Engineer: The target is an ArpU family encoded transcriptional regulator, or possibly one domain of it: MTKKLLTTAKHAERVLKNYRNFLKVAHLSDKPFSVHGQMLAEEIDRVIEELPGLEKAILVNQYQTRPKERQNRQQFCLDYDISAEDYNQLRNQALVNFAREYLGGVLLTMG

The starting nanobody, numbered sequentially along its chain, is: QVQLQESGGGLVQPGGSLRLSCAASGTDEIIPAMGWYRQAPGKERELVASIFGIGLLLYAESVEGRFTISRDNVKNTLYLQMNSLKPEDTAMYYCRDLVGGSWGQGTQVTVSS

Predicted starting complex, target first:
Amino acid sequence: MTKKLLTTAKHAERVLKNYRNFLKVAHLSDKPFSVHGQMLAEEIDRVIEELPGLEKAILVNQYQTRPKERQNRQQFCLDYDISAEDYNQLRNQALVNFAREYLGGVLLTMG
Amino acid sequence: QVQLQESGGGLVQPGGSLRLSCAASGTDEIIPAMGWYRQAPGKERELVASIFGIGLLLYAESVEGRFTISRDNVKNTLYLQMNSLKPEDTAMYYCRDLVGGSWGQGTQVTVSS
């Protein structure tokens, strides 16, 4: 994976790691912050829902599922009958694909 | 609807500092996500830094540690503090509303001996 794609995947992961924080803000804060948290979380939901099967499943498990309910990588790979190498490749693909769509591509280098 | 106006660009020597401002008008509300982009001659426009509503900050690798994005919600103004400037930072800098898609007109930063 190229250096630019690795950087793009990093940006996507940082946004996705905040998914549950966006949800907390959406439920607890007064306007305008509750609306902003809702909008940012809903855009994450929209983009993940459009990803192909295993890419979607990986991102749902790792970033949207509550921490106590997440499968670790080993258990996920057993359940989906994939190798750890396949998991890593699919996860990187999912992060890049997420970045291409999130907020109209804002996490990419513009051109 | 939302209008963005950049300012603060200029000519500076390597190692110098500049602070860019982006005033937002046409809305009373805090814009949920904003960013700074830059475009050097002959290159594509690239993301430099972004700020998401809860205080999530993202930086391009080339500027991390040297640039700081921030905003003043009272003035509805986005800032980019640029320290340790290099000739490679020479570009037109643009402010963007990341949700609505609006761009400012740009402010030129030139880093030259």

Analyst: Every structure and binding outcome here is a computed prediction, not a measurement.

Engineer: Would Leu98→Val in the binder's CDR3 disrupt binding?

Analyst: Yes, predicted binding weakens. Leu98 rests against the target's Val106, whereas the variant has no reliable pose. Valine is shorter and may not reach that hydrophobic partner.

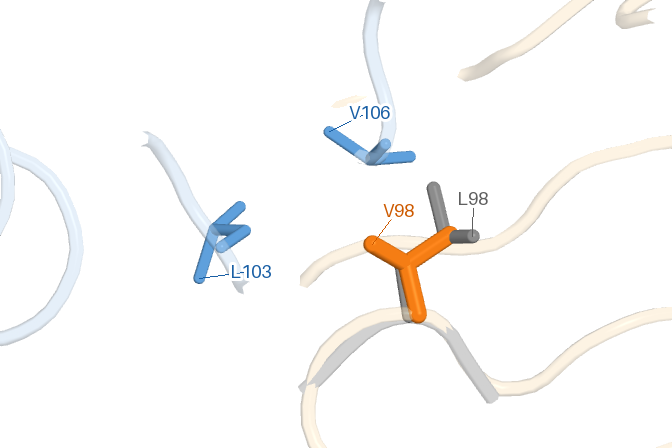
Leu98→Val beside target Leu103 and Val106, with the old side chain gray, the new one orange and the target's residues blue. Each close-up shows one of several predicted models, with close polar atoms joined by dashes; the discussion ignores those that don't recur across predictions.

Engineer: Classify Ile54→His, in CDR2, as affinity-enhancing, affinity-reducing or neutral.

Analyst: Affinity-enhancing, by prediction. Isoleucine contacts the target's Val25, and histidine keeps that contact while adding Phe33, plausibly because its flat ring suits an aromatic neighbor. The framework gains too: Glu46 meets the target's Gly111, and Leu47 lies against the target's Thr109, sharing a backbone hydrogen bond. His54 enters the working design.

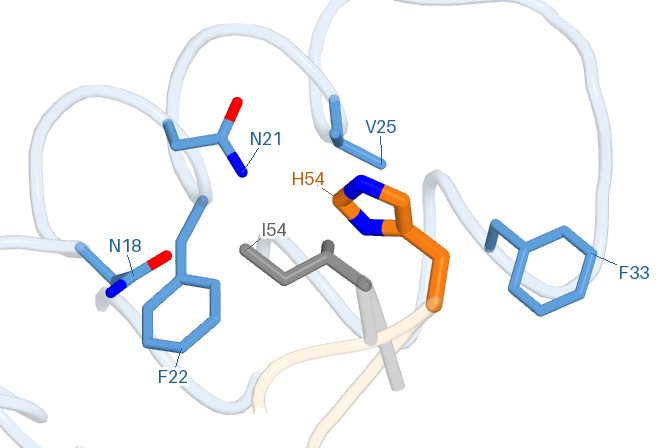
Ile54→His near target Phe22, Val25 and Phe33.

Engineer: Is Gly53→Ala, next door, tolerated without loss of affinity?

Analyst: No, computed affinity falls. Glycine grazes the target's Phe33, His36 and Leu40, while alanine grazes Phe22 and Leu40. Binder Ile30 loses its contact with target Pro32, and target Gly111 loses both Glu46's packing and a backbone hydrogen bond with Leu47. The added methyl may nudge the whole nanobody out of place.

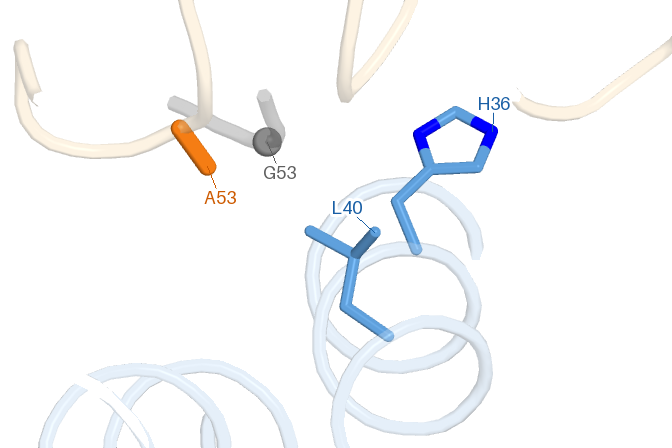
Gly53→Ala beside target His36 and Leu40.

Engineer: Would Tyr59→Asp, also in CDR2, disrupt binding?

Analyst: Yes, predicted binding is badly disrupted, and no dependable pose emerges. Tyr59 only brushes the target's His11 and Met110, so its contacts don't explain a loss this large.

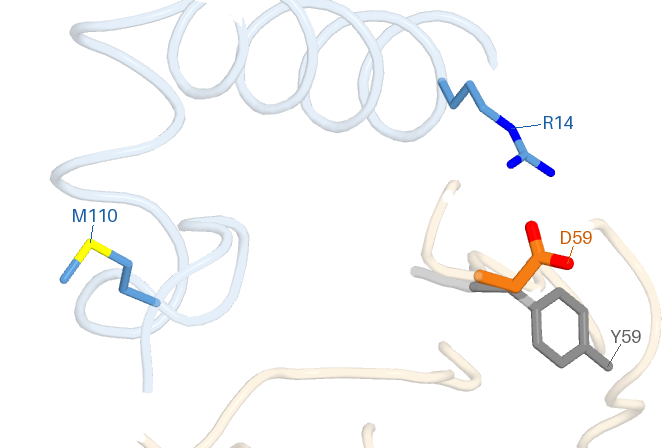
Tyr59→Asp with target Arg14 and Met110.

Engineer: How would you classify Leu56→Ser in the same loop?

Analyst: Strongly affinity-reducing in the prediction. Leu56 nestles against the target's Val15 and Asn18, but the serine variant cannot be placed with confidence. A small polar side chain probably leaves that patch of helix uncovered.

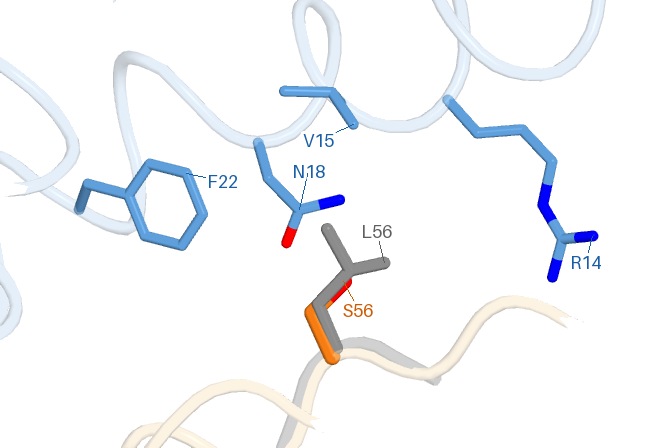
Leu56→Ser laid onto the earlier design's pose, near target Arg14, Val15 and Asn18.

Engineer: Is Leu58→Tyr tolerated?

Analyst: No, expected affinity drops sharply, and the binding geometry becomes uncertain. Leu58 of CDR2 sits against the target's Arg14 and Met110. Leucine suits methionine and arginine's hydrocarbon stem, while tyrosine's larger, polar-tipped ring may fit poorly there.

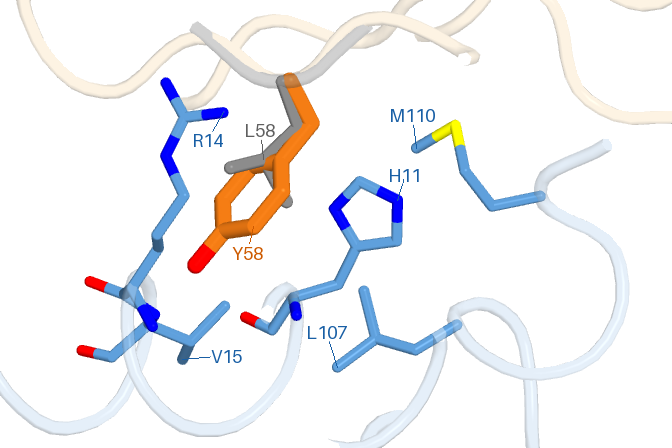
Leu58→Tyr overlaid on the earlier pose, among target His11, Arg14 and Met110.

Engineer: Would Phe52→Val + Leu98→Lys disrupt binding?

Analyst: Yes, severely, according to the prediction, with no trustworthy pose. In the working design, Phe52 of CDR2 presses on the target's Leu40 and Leu103, and Leu98 lightly touches Leu103 and Val106. Shrinking the first or putting a charge on the second could each spoil hydrophobic packing, and the pair doesn't separate them.

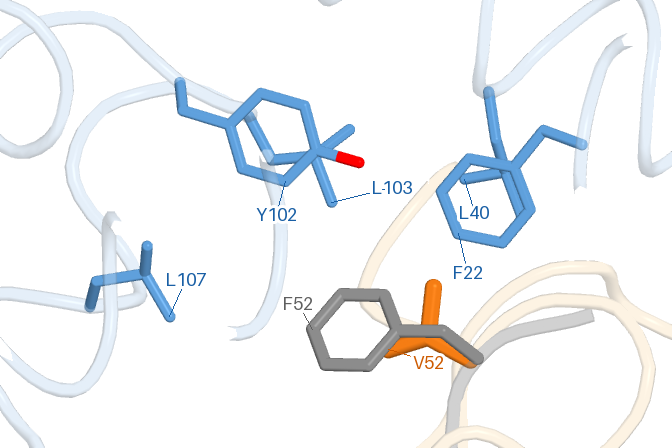
Phe52→Val overlaid on the earlier pose, near target Leu40, Tyr102 and Leu103.

Engineer: Classify Leu58→Asn + Tyr59→Leu.

Analyst: Predicted to be heavily affinity-reducing, without a convincing pose. Asparagine puts a polar amide where leucine meets the target's Arg14 and Met110, and position 59 loses the ring that skims His11 and Met110. Either could be responsible.

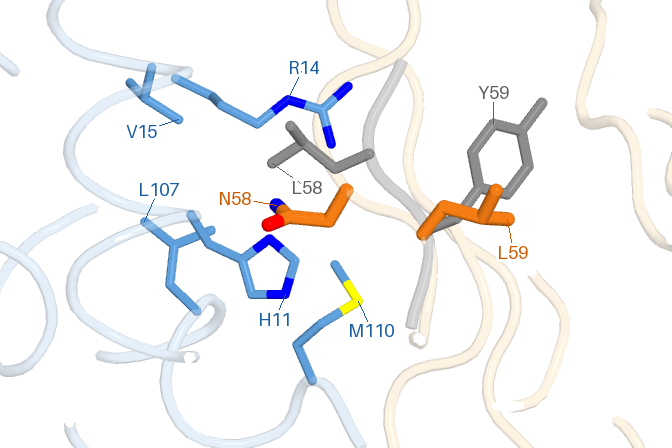
Leu58→Asn + Tyr59→Leu overlaid on the earlier pose, with target His11, Arg14 and Met110.

Engineer: Does affinity hold up with Ile30→Leu + Phe52→Gly?

Analyst: No, computed affinity falls steeply, and the pose is unresolved. Ile30 of CDR1 lies against the target's Pro32 and His36, with a backbone hydrogen bond to the latter. Leucine is a modest change there, whereas glycine removes the entire side chain facing the target's Leu40 and Leu103. That makes glycine the likelier cause, though this candidate cannot isolate it.

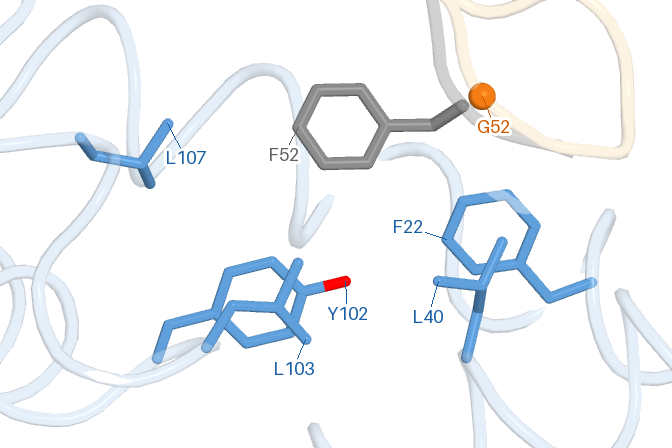
Phe52→Gly overlaid on the earlier pose, near target Leu40, Leu103 and Leu107.

Engineer: Would Tyr59→His disrupt binding?

Analyst: Yes, predicted binding is much weaker. Histidine still brushes the target's His11, but no longer Met110. Binder Ile30 gains target Phe33, and binder Phe52 gains Val15 and Leu107, yet Glu46 and Leu47 lose their contacts with the target's Gly111 and Thr109. Since every candidate lacking Tyr59 fares badly so far, it may help position the framework against the target's tail.

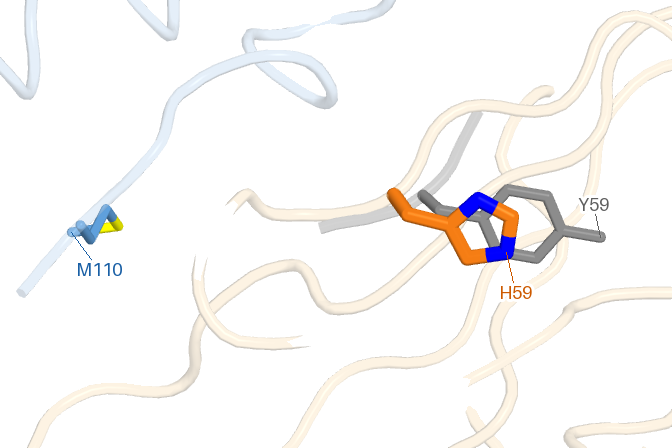
Tyr59→His beside target Met110.

Engineer: Where does Ile30→Leu + Leu57→Glu fall: enhancing, reducing or neutral?

Analyst: Affinity-enhancing, as modelled, and both replacements join the working design. Leu30 keeps the packing on the target's Pro32 and His36, though not the backbone hydrogen bond. Glu57, in CDR2, retains leucine's backbone hydrogen bond to the target's Arg14. A negative charge near arginine could help, but no salt bridge is predicted, and neither replacement can take the credit alone.

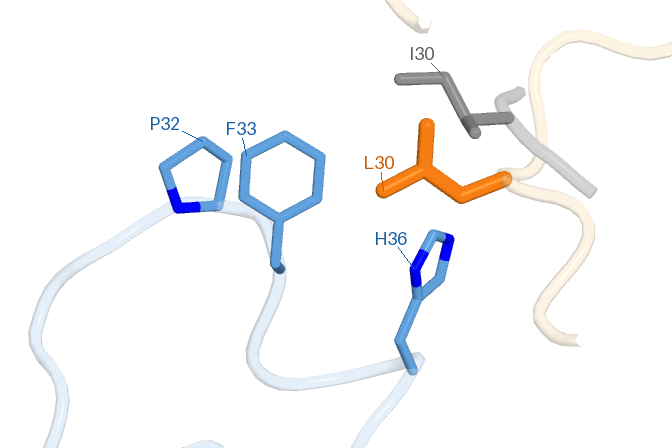
Ile30→Leu beside target Pro32, Phe33 and His36.

Engineer: Is Gly53→Asp + Leu56→Tyr tolerated?

Analyst: No, much of the predicted affinity goes, along with any reliable pose. Gly53 skims the target's His36 and Leu40, where even alanine is unfavorable, and tyrosine enlarges the side chain against the target's Val15 and Asn18. Crowding at either site is plausible.

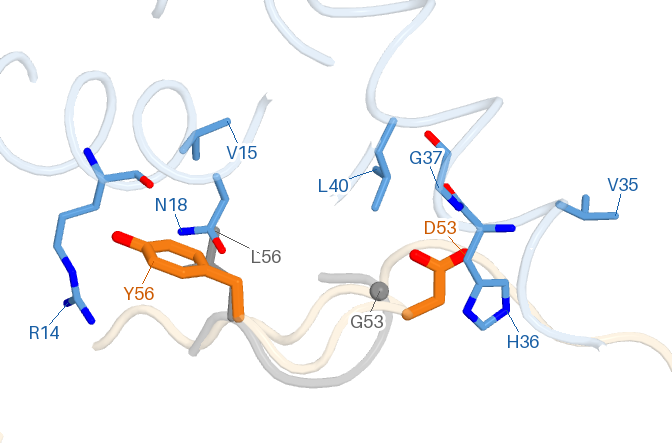
Gly53→Asp + Leu56→Tyr overlaid on the earlier pose, with target Val15, Asn18, His36 and Leu40.

Engineer: Would Pro32→Phe in the binder's CDR1 disrupt binding?

Analyst: Yes, the computed loss is large, and the variant has no clear placement. Proline fits against the target's His36, Met39 and Leu40. Phenylalanine is hydrophobic too, but it may be too bulky, and it gives up proline's restraint on the loop.

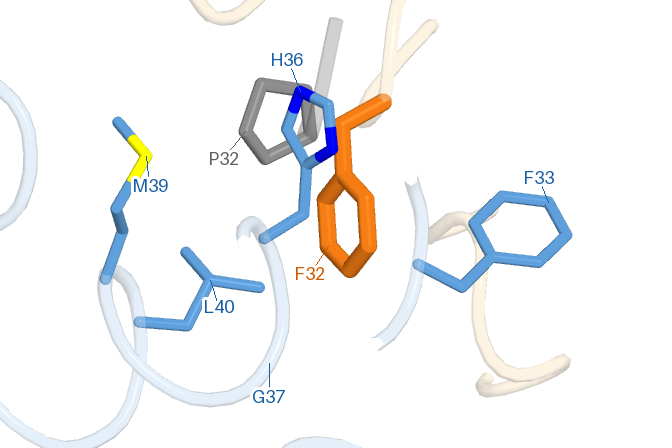
Pro32→Phe in the binder, near target His36, Met39 and Leu40.

Engineer: Classify His54→Phe.

Analyst: Sharply affinity-reducing by prediction, with the pose in doubt. His54 contacts the target's Val25 and Phe33. Because histidine outperforms both isoleucine and phenylalanine, its compact shape or polar nitrogens seem to matter more than hydrophobicity or aromaticity alone.

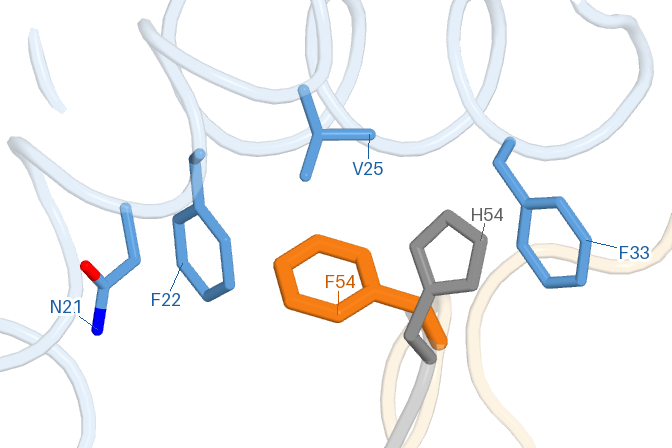
His54→Phe near target Phe22, Val25 and Phe33.

Engineer: Is Arg96→Tyr, in CDR3, tolerated without loss of affinity?

Analyst: No, expected affinity is far lower, and no credible pose appears. Arg96 makes only glancing contact with the target's Val106, too little to account for the result.

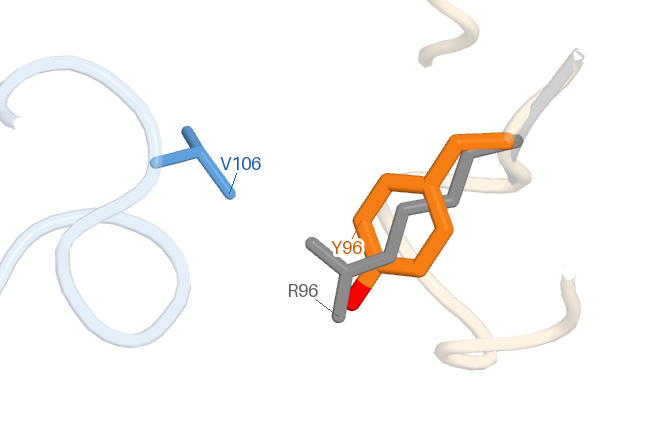
Arg96→Tyr overlaid on the earlier pose, beside target Val106.

Engineer: Would Phe52→His disrupt binding?

Analyst: No, it greatly enhances predicted binding, and it is kept. In the working design, phenylalanine contacts the target's Leu40, Tyr102 and Leu103. Histidine gives up the leucines but stays against Tyr102 and forms a hydrogen bond with it. It probably gains by keeping a ring, which valine and glycine lack, while offering a polar partner to the tyrosine.

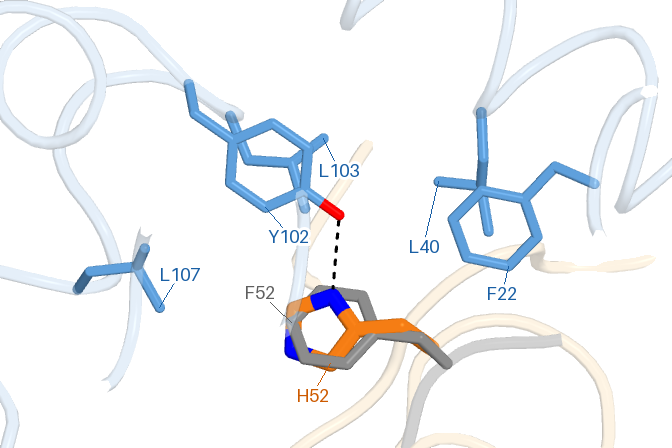
Phe52→His among target Leu40, Tyr102 and Leu103.

Engineer: Which design comes out best overall?

Analyst: The one carrying Ile30→Leu + Phe52→His + Ile54→His + Leu57→Glu. It is predicted to bind far better than the starting nanobody, with a confidently modelled interface.

Its sequence is: QVQLQESGGGLVQPGGSLRLSCAASGTDELIPAMGWYRQAPGKERELVASIHGHGLELYAESVEGRFTISRDNVKNTLYLQMNSLKPEDTAMYYCRDLVGGSWGQGTQVTVSS

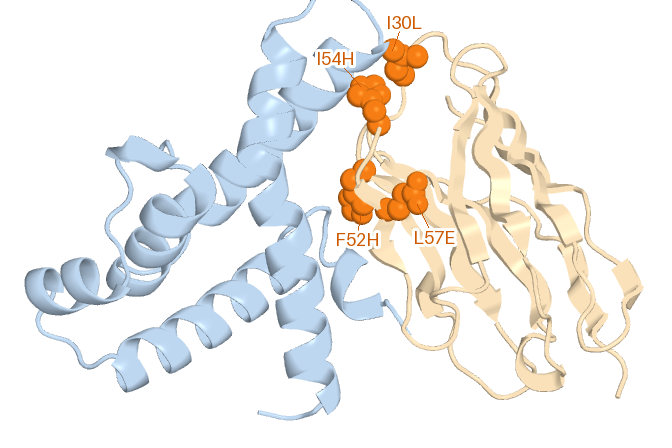
The final complex, with the target pale blue, the binder pale orange and the side chains that differ from the start as orange spheres.

Engineer: What does this target want from a binder?

Analyst: The predictions favor a CDR2 that mixes small polar rings with aliphatic packing. That means His52 hydrogen bonding to the target's Tyr102, His54 against Phe33, Leu56 against Arg14, Val15 and Asn18, and Leu58 against Arg14 and Met110. Position 57 binds the target's Arg14 through its backbone and accepts glutamate.

Around that loop, they favor compact hydrophobic side chains: binder Leu30 against target Pro32 and His36, binder Pro32 against His36, Met39 and Leu40, and Leu98 against Val106. Binder Ile31 adds a backbone hydrogen bond to target His36. The framework holds the target's tail, Thr109 to Gly111, through hydrogen bonds from Tyr37 and Leu47 and packing that includes Glu46 and Ala60.

The predictions argue against any side chain at binder position 53, large aromatic rings at 32, 54 or 58, and shortening Leu56 or Leu98. They also favor keeping Tyr59 and Arg96, because replacing either costs much predicted affinity despite their light contact with the target.